Side-chain swaps in a minibinder for an M67 family metallopeptidase

The target is an M67 family metallopeptidase from an Acidimicrobiia bacterium.

Target sequence: MSSGTSASPPGGRSGGVGLPAGLPDDVGAAIIQHTRYCAPDEACGLLGVDGDGSVVIAYCLPNVHSQRRRRFTVDPAGHYRAMRHAEAHGWSIGGSFHSHPGGPAIPSPTDIAGAFDPTWWYVIAGPLPRPEVRVYRIVAGVVTEVPTGVIAAARRPGAVMAGSTP

Starting minibinder sequence: QSNDTLLSRHIVKVSDDFSVRIDLKKSQFGDYYANLVNTINGKKSPHWMSLDADTEEEARKSVEEVVKYYKSLQ

Every structure and outcome here is a computational prediction, with nothing measured at the bench.

What does V66T do in the binder's helix?

Prediction: Computed binding goes down sharply. Binder V66 rests against target Y37. Threonine keeps that contact and adds a hydrogen bond to Y37, while the pose shifts and binder M49 meets target C60. The side chains are similar in size, so the new bond may not repay the cost of burying a hydroxyl. The starting design remains the parent sequence, the best so far, on which the next variant is built.

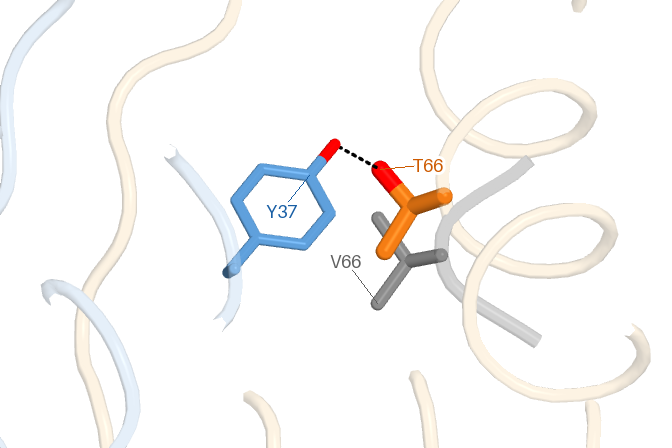
V66T beside target Y37, with the old side chain in gray, the new one in orange and target residues in blue. Each close-up shows one of several predicted models, with close polar atoms joined by dashes; the text counts only contacts that most of the models share.

How does P46K fare in the binder's fourth strand?

Prediction: Predicted affinity increases, and this variant becomes the parent sequence. Proline sits against target D26, whereas lysine only grazes D26 and A30. Elsewhere, binder F29 gains contact with target A88. Lysine may help by bringing positive charge near D26, or the strand may benefit from losing proline, which fits poorly in sheets.

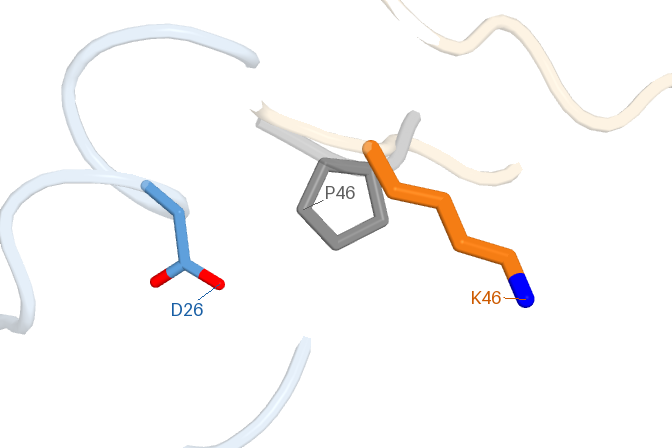
P46K with target D26.

What about N38F, in the third strand?

Prediction: The swap is predicted to be neutral and is not kept. Asparagine hardly reaches target Q33, while phenylalanine lies against it. Added contact need not help, perhaps because a polar glutamine offers an aromatic ring little reward.

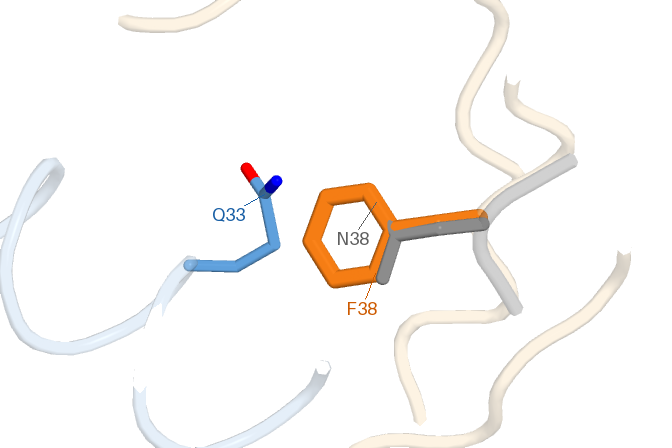
N38F with target Q33.

What happens with Y33A+A53D, in the third strand and a loop?

Prediction: The variant underperforms badly in silico and is dropped. In the parent sequence, binder Y33 lightly brushes target H85, and binder A53 does the same with target R81. After the swaps, the binder cannot be placed reliably. Those faint contacts do not explain so large a loss, and either swap could be responsible.

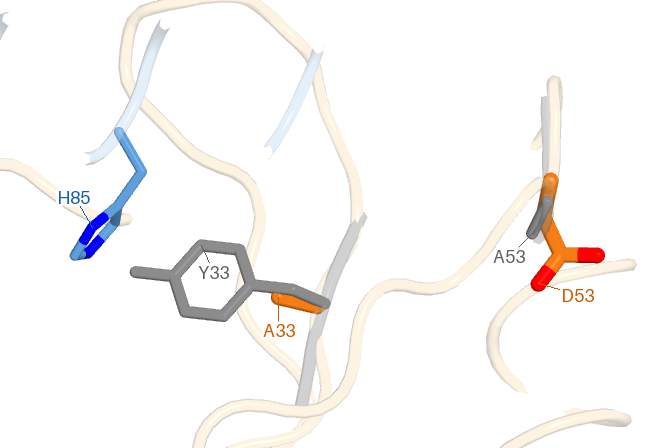
Y33A+A53D laid onto the parent sequence's pose, with target H85.

How does F18K+K46V, in the second and fourth strands, compare?

Prediction: Predicted affinity decreases steeply, so the parent sequence stands. Binder position 18 loses its slight contact with target Q33, and valine at 46 skims target A30 but no longer D26. Binder N38 and H47 gain hydrogen bonds to target Q33 and H34, respectively, while H47 leaves target A30. Removing the positive charge near D26 may matter, but neither swap is tested alone.

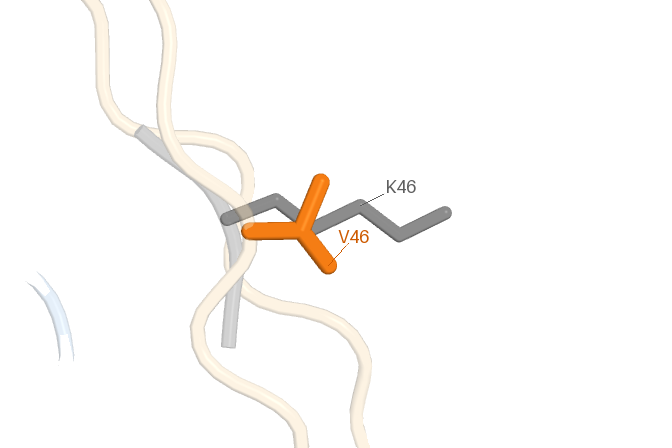
K46V, with no target residue close enough to be drawn.

What comes of the loop swaps F29A+A53E?

Prediction: The pair is predicted to be strongly deleterious and is discarded. Binder F29 spans target R84 and A88, but alanine reaches only R84. Glutamate at 53 stays at the fringe of target R81, and binder D52 gains a salt bridge with that arginine. Lost aromatic coverage of the target helix is one plausible cause. Another is the acid at 53, since both variants with one there fare poorly.

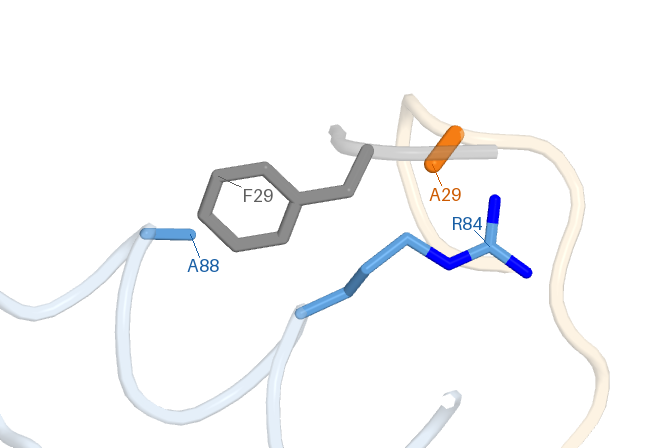
F29A with target R84 and A88.

What does W48L+S50M do to the fourth strand?

Prediction: This variant outperforms the parent sequence in silico and replaces it. Binder W48 contacts target I57, Y59, L61, R81 and H85. Leucine gives up that packing here, while methionine at 50 keeps serine's contact with target L61 and extends to R81. Both positions retain their backbone hydrogen bonds with target C60.

The pose shifts too. Binder H47 and M49 engage target H34, and the backbone of binder L51 hydrogen bonds to target R81, while binder S45 and H47 lose their packing against target D26 and A30, respectively. Redistributing nonpolar bulk may let the strand settle more comfortably, though the credit belongs to the pair.

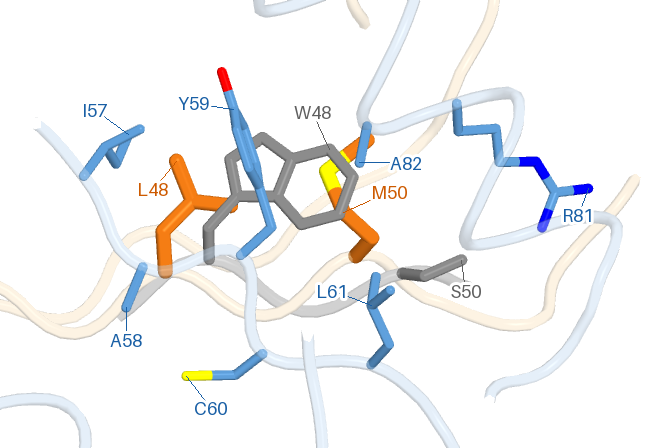
W48L+S50M with target I57, A58, Y59, C60, L61, R81 and A82.

Where does N41L+S45Q, in a loop and the fourth strand, lead?

Prediction: Computed binding goes down, and neither swap is kept. Binder N41 has a glancing contact with target P157, whereas leucine finds no consistent partner. Glutamine at 45 presses closer to target A29 than serine does and hydrogen bonds to target Q33. The pose moves, so these local gains may come at the expense of the overall fit.

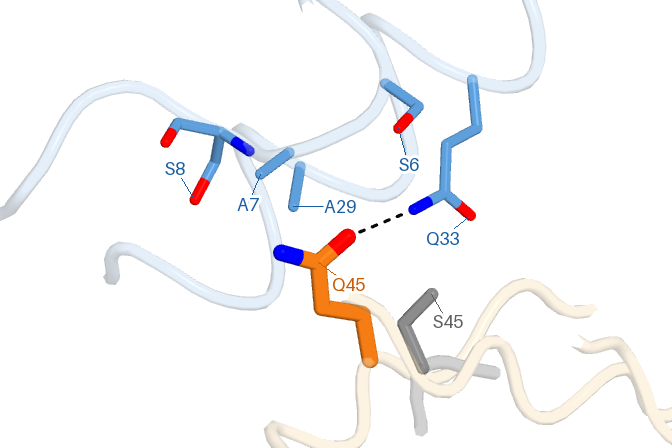
S45Q with target S6, A7, S8, A29 and Q33.

What is the effect of Y69A in the helix?

Prediction: Predicted affinity decreases greatly, and tyrosine stays. Binder Y69 lies against target Y37, and with alanine there the binder has no dependable placement. This single swap suggests that the large aromatic side chain is an anchor, although it may also support the binder's own fold.

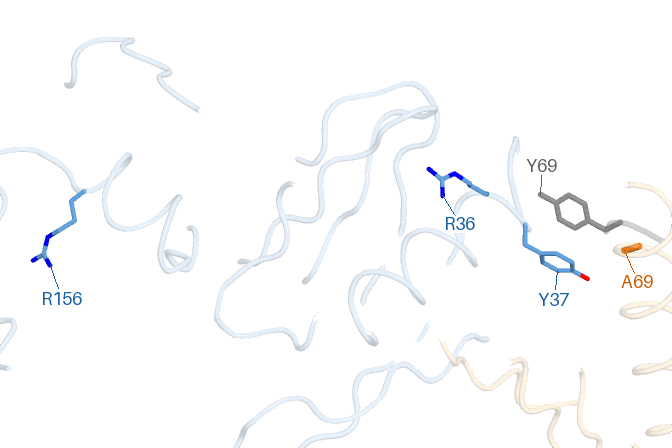
Y69A with target R36, Y37 and R156.

How does D31N+K46D fare in the third and fourth strands?

Prediction: It underperforms by a wide margin in silico and is set aside. Binder D31 forms salt bridges with target R81 and R84, and binder K46 sits at the edge of target D26 and A30. The variant's pose is too uncertain to read contacts from. Charge could explain the loss through either swap, as one neutralizes the arginines' partner and the other puts an acid near D26.

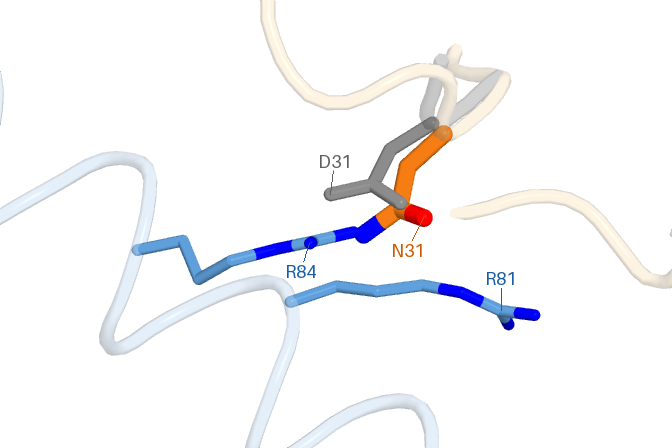
D31N laid onto the parent sequence's pose, with target R81 and R84.

What about F18E+N35E, in the second and third strands?

Prediction: Computed binding goes up, making this the new parent sequence. Binder F18 leans on target P157, while glutamate only brushes target Q33. Position 35 has no lasting target contact before or after. As the pose shifts, binder Y33, S45 and K46 settle against target H85, D26 and I57, respectively, and binder H47 leaves target Q33 and H34. The benefit looks indirect, and the swapped residues' own contacts do not explain it.

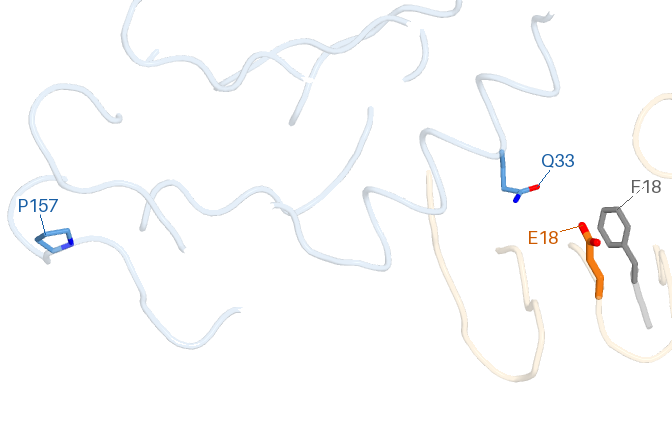
F18E with target Q33 and P157.

What happens with M49K+Y70K, in the fourth strand and the helix?

Prediction: These swaps are predicted to be deleterious and are not carried forward. Binder M49 nestles against target H34 and Y37, and lysine trades that packing for a hydrogen bond to H34. At 70, a faint contact with target Q33 becomes a hydrogen bond, and binder Y69 gains one to the backbone of target R36. The polar gains may not cover the lost nonpolar contact and the cost of stripping water from lysines.

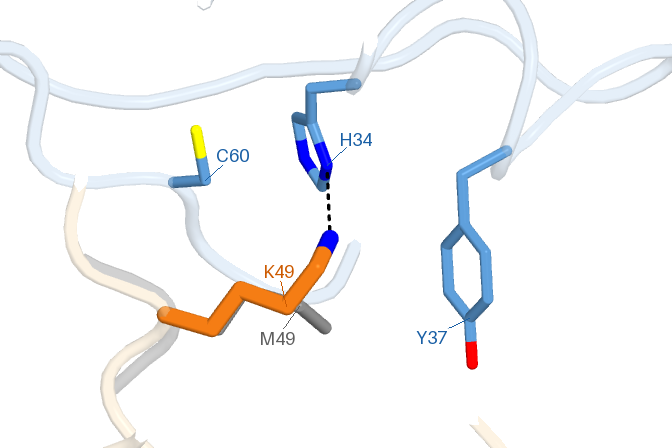
M49K with target H34, Y37 and C60.

What does M50A do in the fourth strand?

Prediction: Predicted affinity decreases, so methionine is retained. In the parent sequence, M50 reaches target Y59, L61, R81 and A82. Alanine keeps only the L61 contact and the backbone hydrogen bonding with target C60. Binder F29 and Y33 also lose target A88 and H85, respectively. With that backbone link intact, the result suggests that filling this patch matters in its own right.

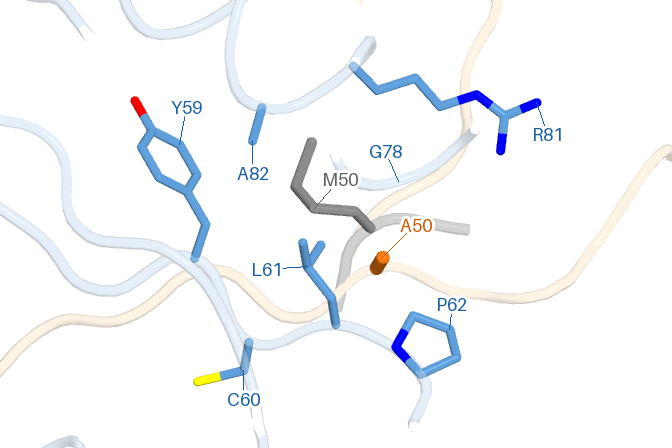
M50A with target Y59, C60, L61, P62, G78, R81 and A82.

How does the loop swap D52N compare?

Prediction: Computed binding is about level, and the parent sequence is unchanged. Binder D52 lies near another negative charge, target D75. Asparagine removes that pairing and makes only light contact with target P62, D75 and R81. Any repulsion is apparently mild, perhaps because water screens it.

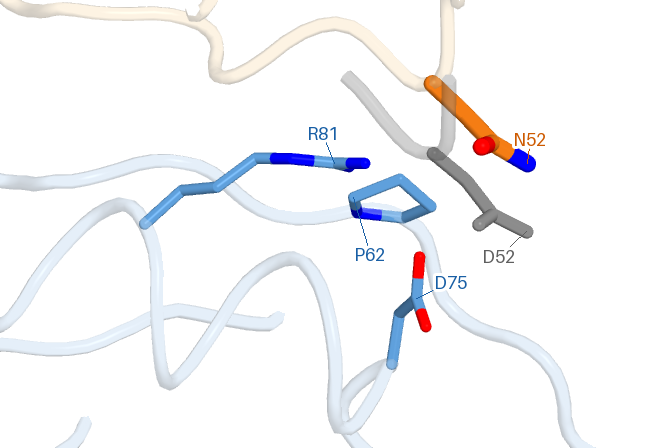
D52N with target P62, D75 and R81.

What follows from E18N in the second strand?

Prediction: The variant performs much like the parent sequence in silico and is not adopted. Glutamate just reaches target Q33, and asparagine has no regular contact with the target. This suggests that the earlier gain from F18E+N35E does not require a negative charge at 18.

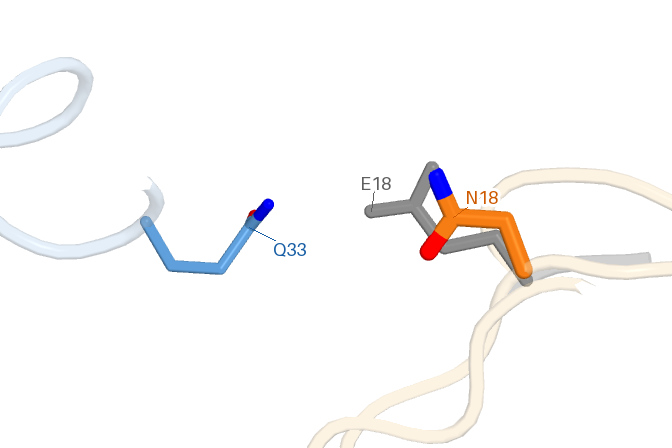
E18N with target Q33.

What does D31Y+M50F do in the third and fourth strands?

Prediction: Computed binding goes down, and the pair is dropped. Tyrosine at 31 stays against target R81 and hydrogen bonds to its backbone, but the salt bridges to R81 and R84 are gone. Phenylalanine at 50 touches the same target residues as methionine. Binder H47 gains target A58, while binder F29, Y33 and K46 lose target A88, H85 and I57, respectively. The missing charge is a reasonable suspect, though the rigid ring at 50 may contribute.

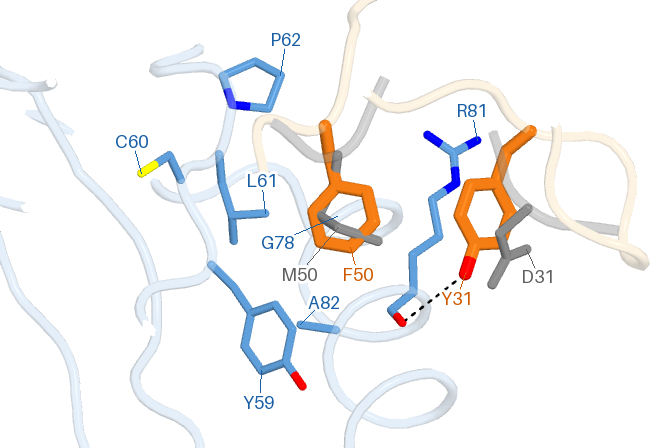
D31Y+M50F with target Y59, C60, L61, P62, G78, R81 and A82.

How does E18L+M50F fare in the second and fourth strands?

Prediction: It is predicted to be strongly deleterious, and the parent sequence holds. Leucine at 18 grazes target Q33 just as glutamate does. Phenylalanine keeps methionine's partners and adds target H85, while binder Y33 loses H85 and binder K46 loses target I57. Binder Y69 gains a hydrogen bond to the backbone of target R36. Both variants containing M50F lose those Y33 and K46 contacts, hinting that the ring disturbs its neighbors, but neither isolates it.

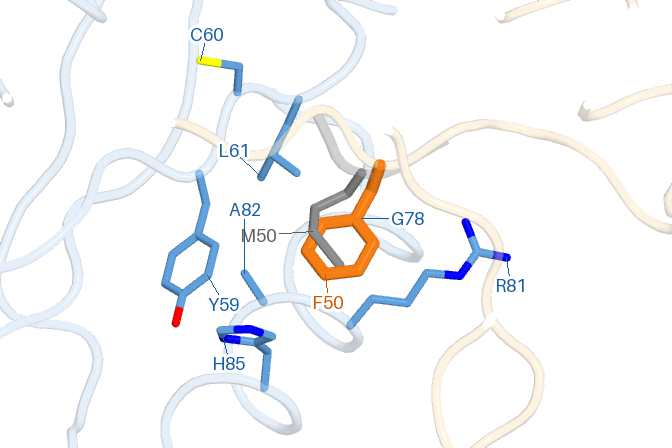
M50F with target Y59, C60, L61, G78, R81, A82 and H85.

The best design overall carries F18E+N35E+P46K+W48L+S50M. It far outperforms the starting design in silico, and its interface is predicted with confidence.

Final minibinder sequence: QSNDTLLSRHIVKVSDDESVRIDLKKSQFGDYYAELVNTINGKKSKHLMMLDADTEEEARKSVEEVVKYYKSLQ

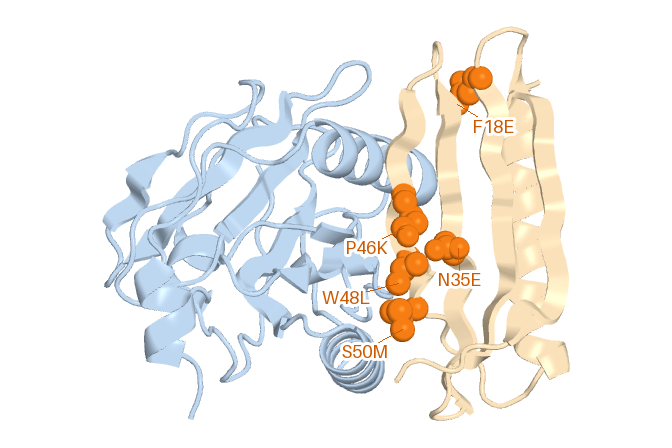
The final complex, with the target in pale blue, the binder in pale orange and side chains that differ from the start as orange spheres.

The predictions favor a binder whose fourth strand pairs with the target's backbone, through binder L48 to target A58 and C60 and binder M50 to target C60. Flexible or medium-sized nonpolar side chains suit this strand: leucine at 48 against target I57, Y59 and H85, methionine at 49 against target H34 and Y37, and methionine at 50 among target Y59, L61, R81 and A82. At binder position 46, lysine is preferred to proline.

Around the strand, the predictions favor nonpolar V66 and aromatic Y69 on the binder against target Y37, each supported by a single swap. Paired swaps give less direct support to an acid at binder 31 facing target R81 and R84, and to aromatics at binder 29 and 33 along target R84, A88 and H85. Binder positions 18, 38 and 52 each tolerate at least one alternative.

The changes to avoid, by these predictions, are trimming binder 50 or 69 to alanine and putting threonine at 66. Acids at 46 or 53, lysine at 49 and phenylalanine at 50 are also suspect, though each appears only in pairs. Several variants gain hydrogen bonds and still lose predicted affinity, so this target seems to reward preserved nonpolar packing and matched charges more than extra polar contacts.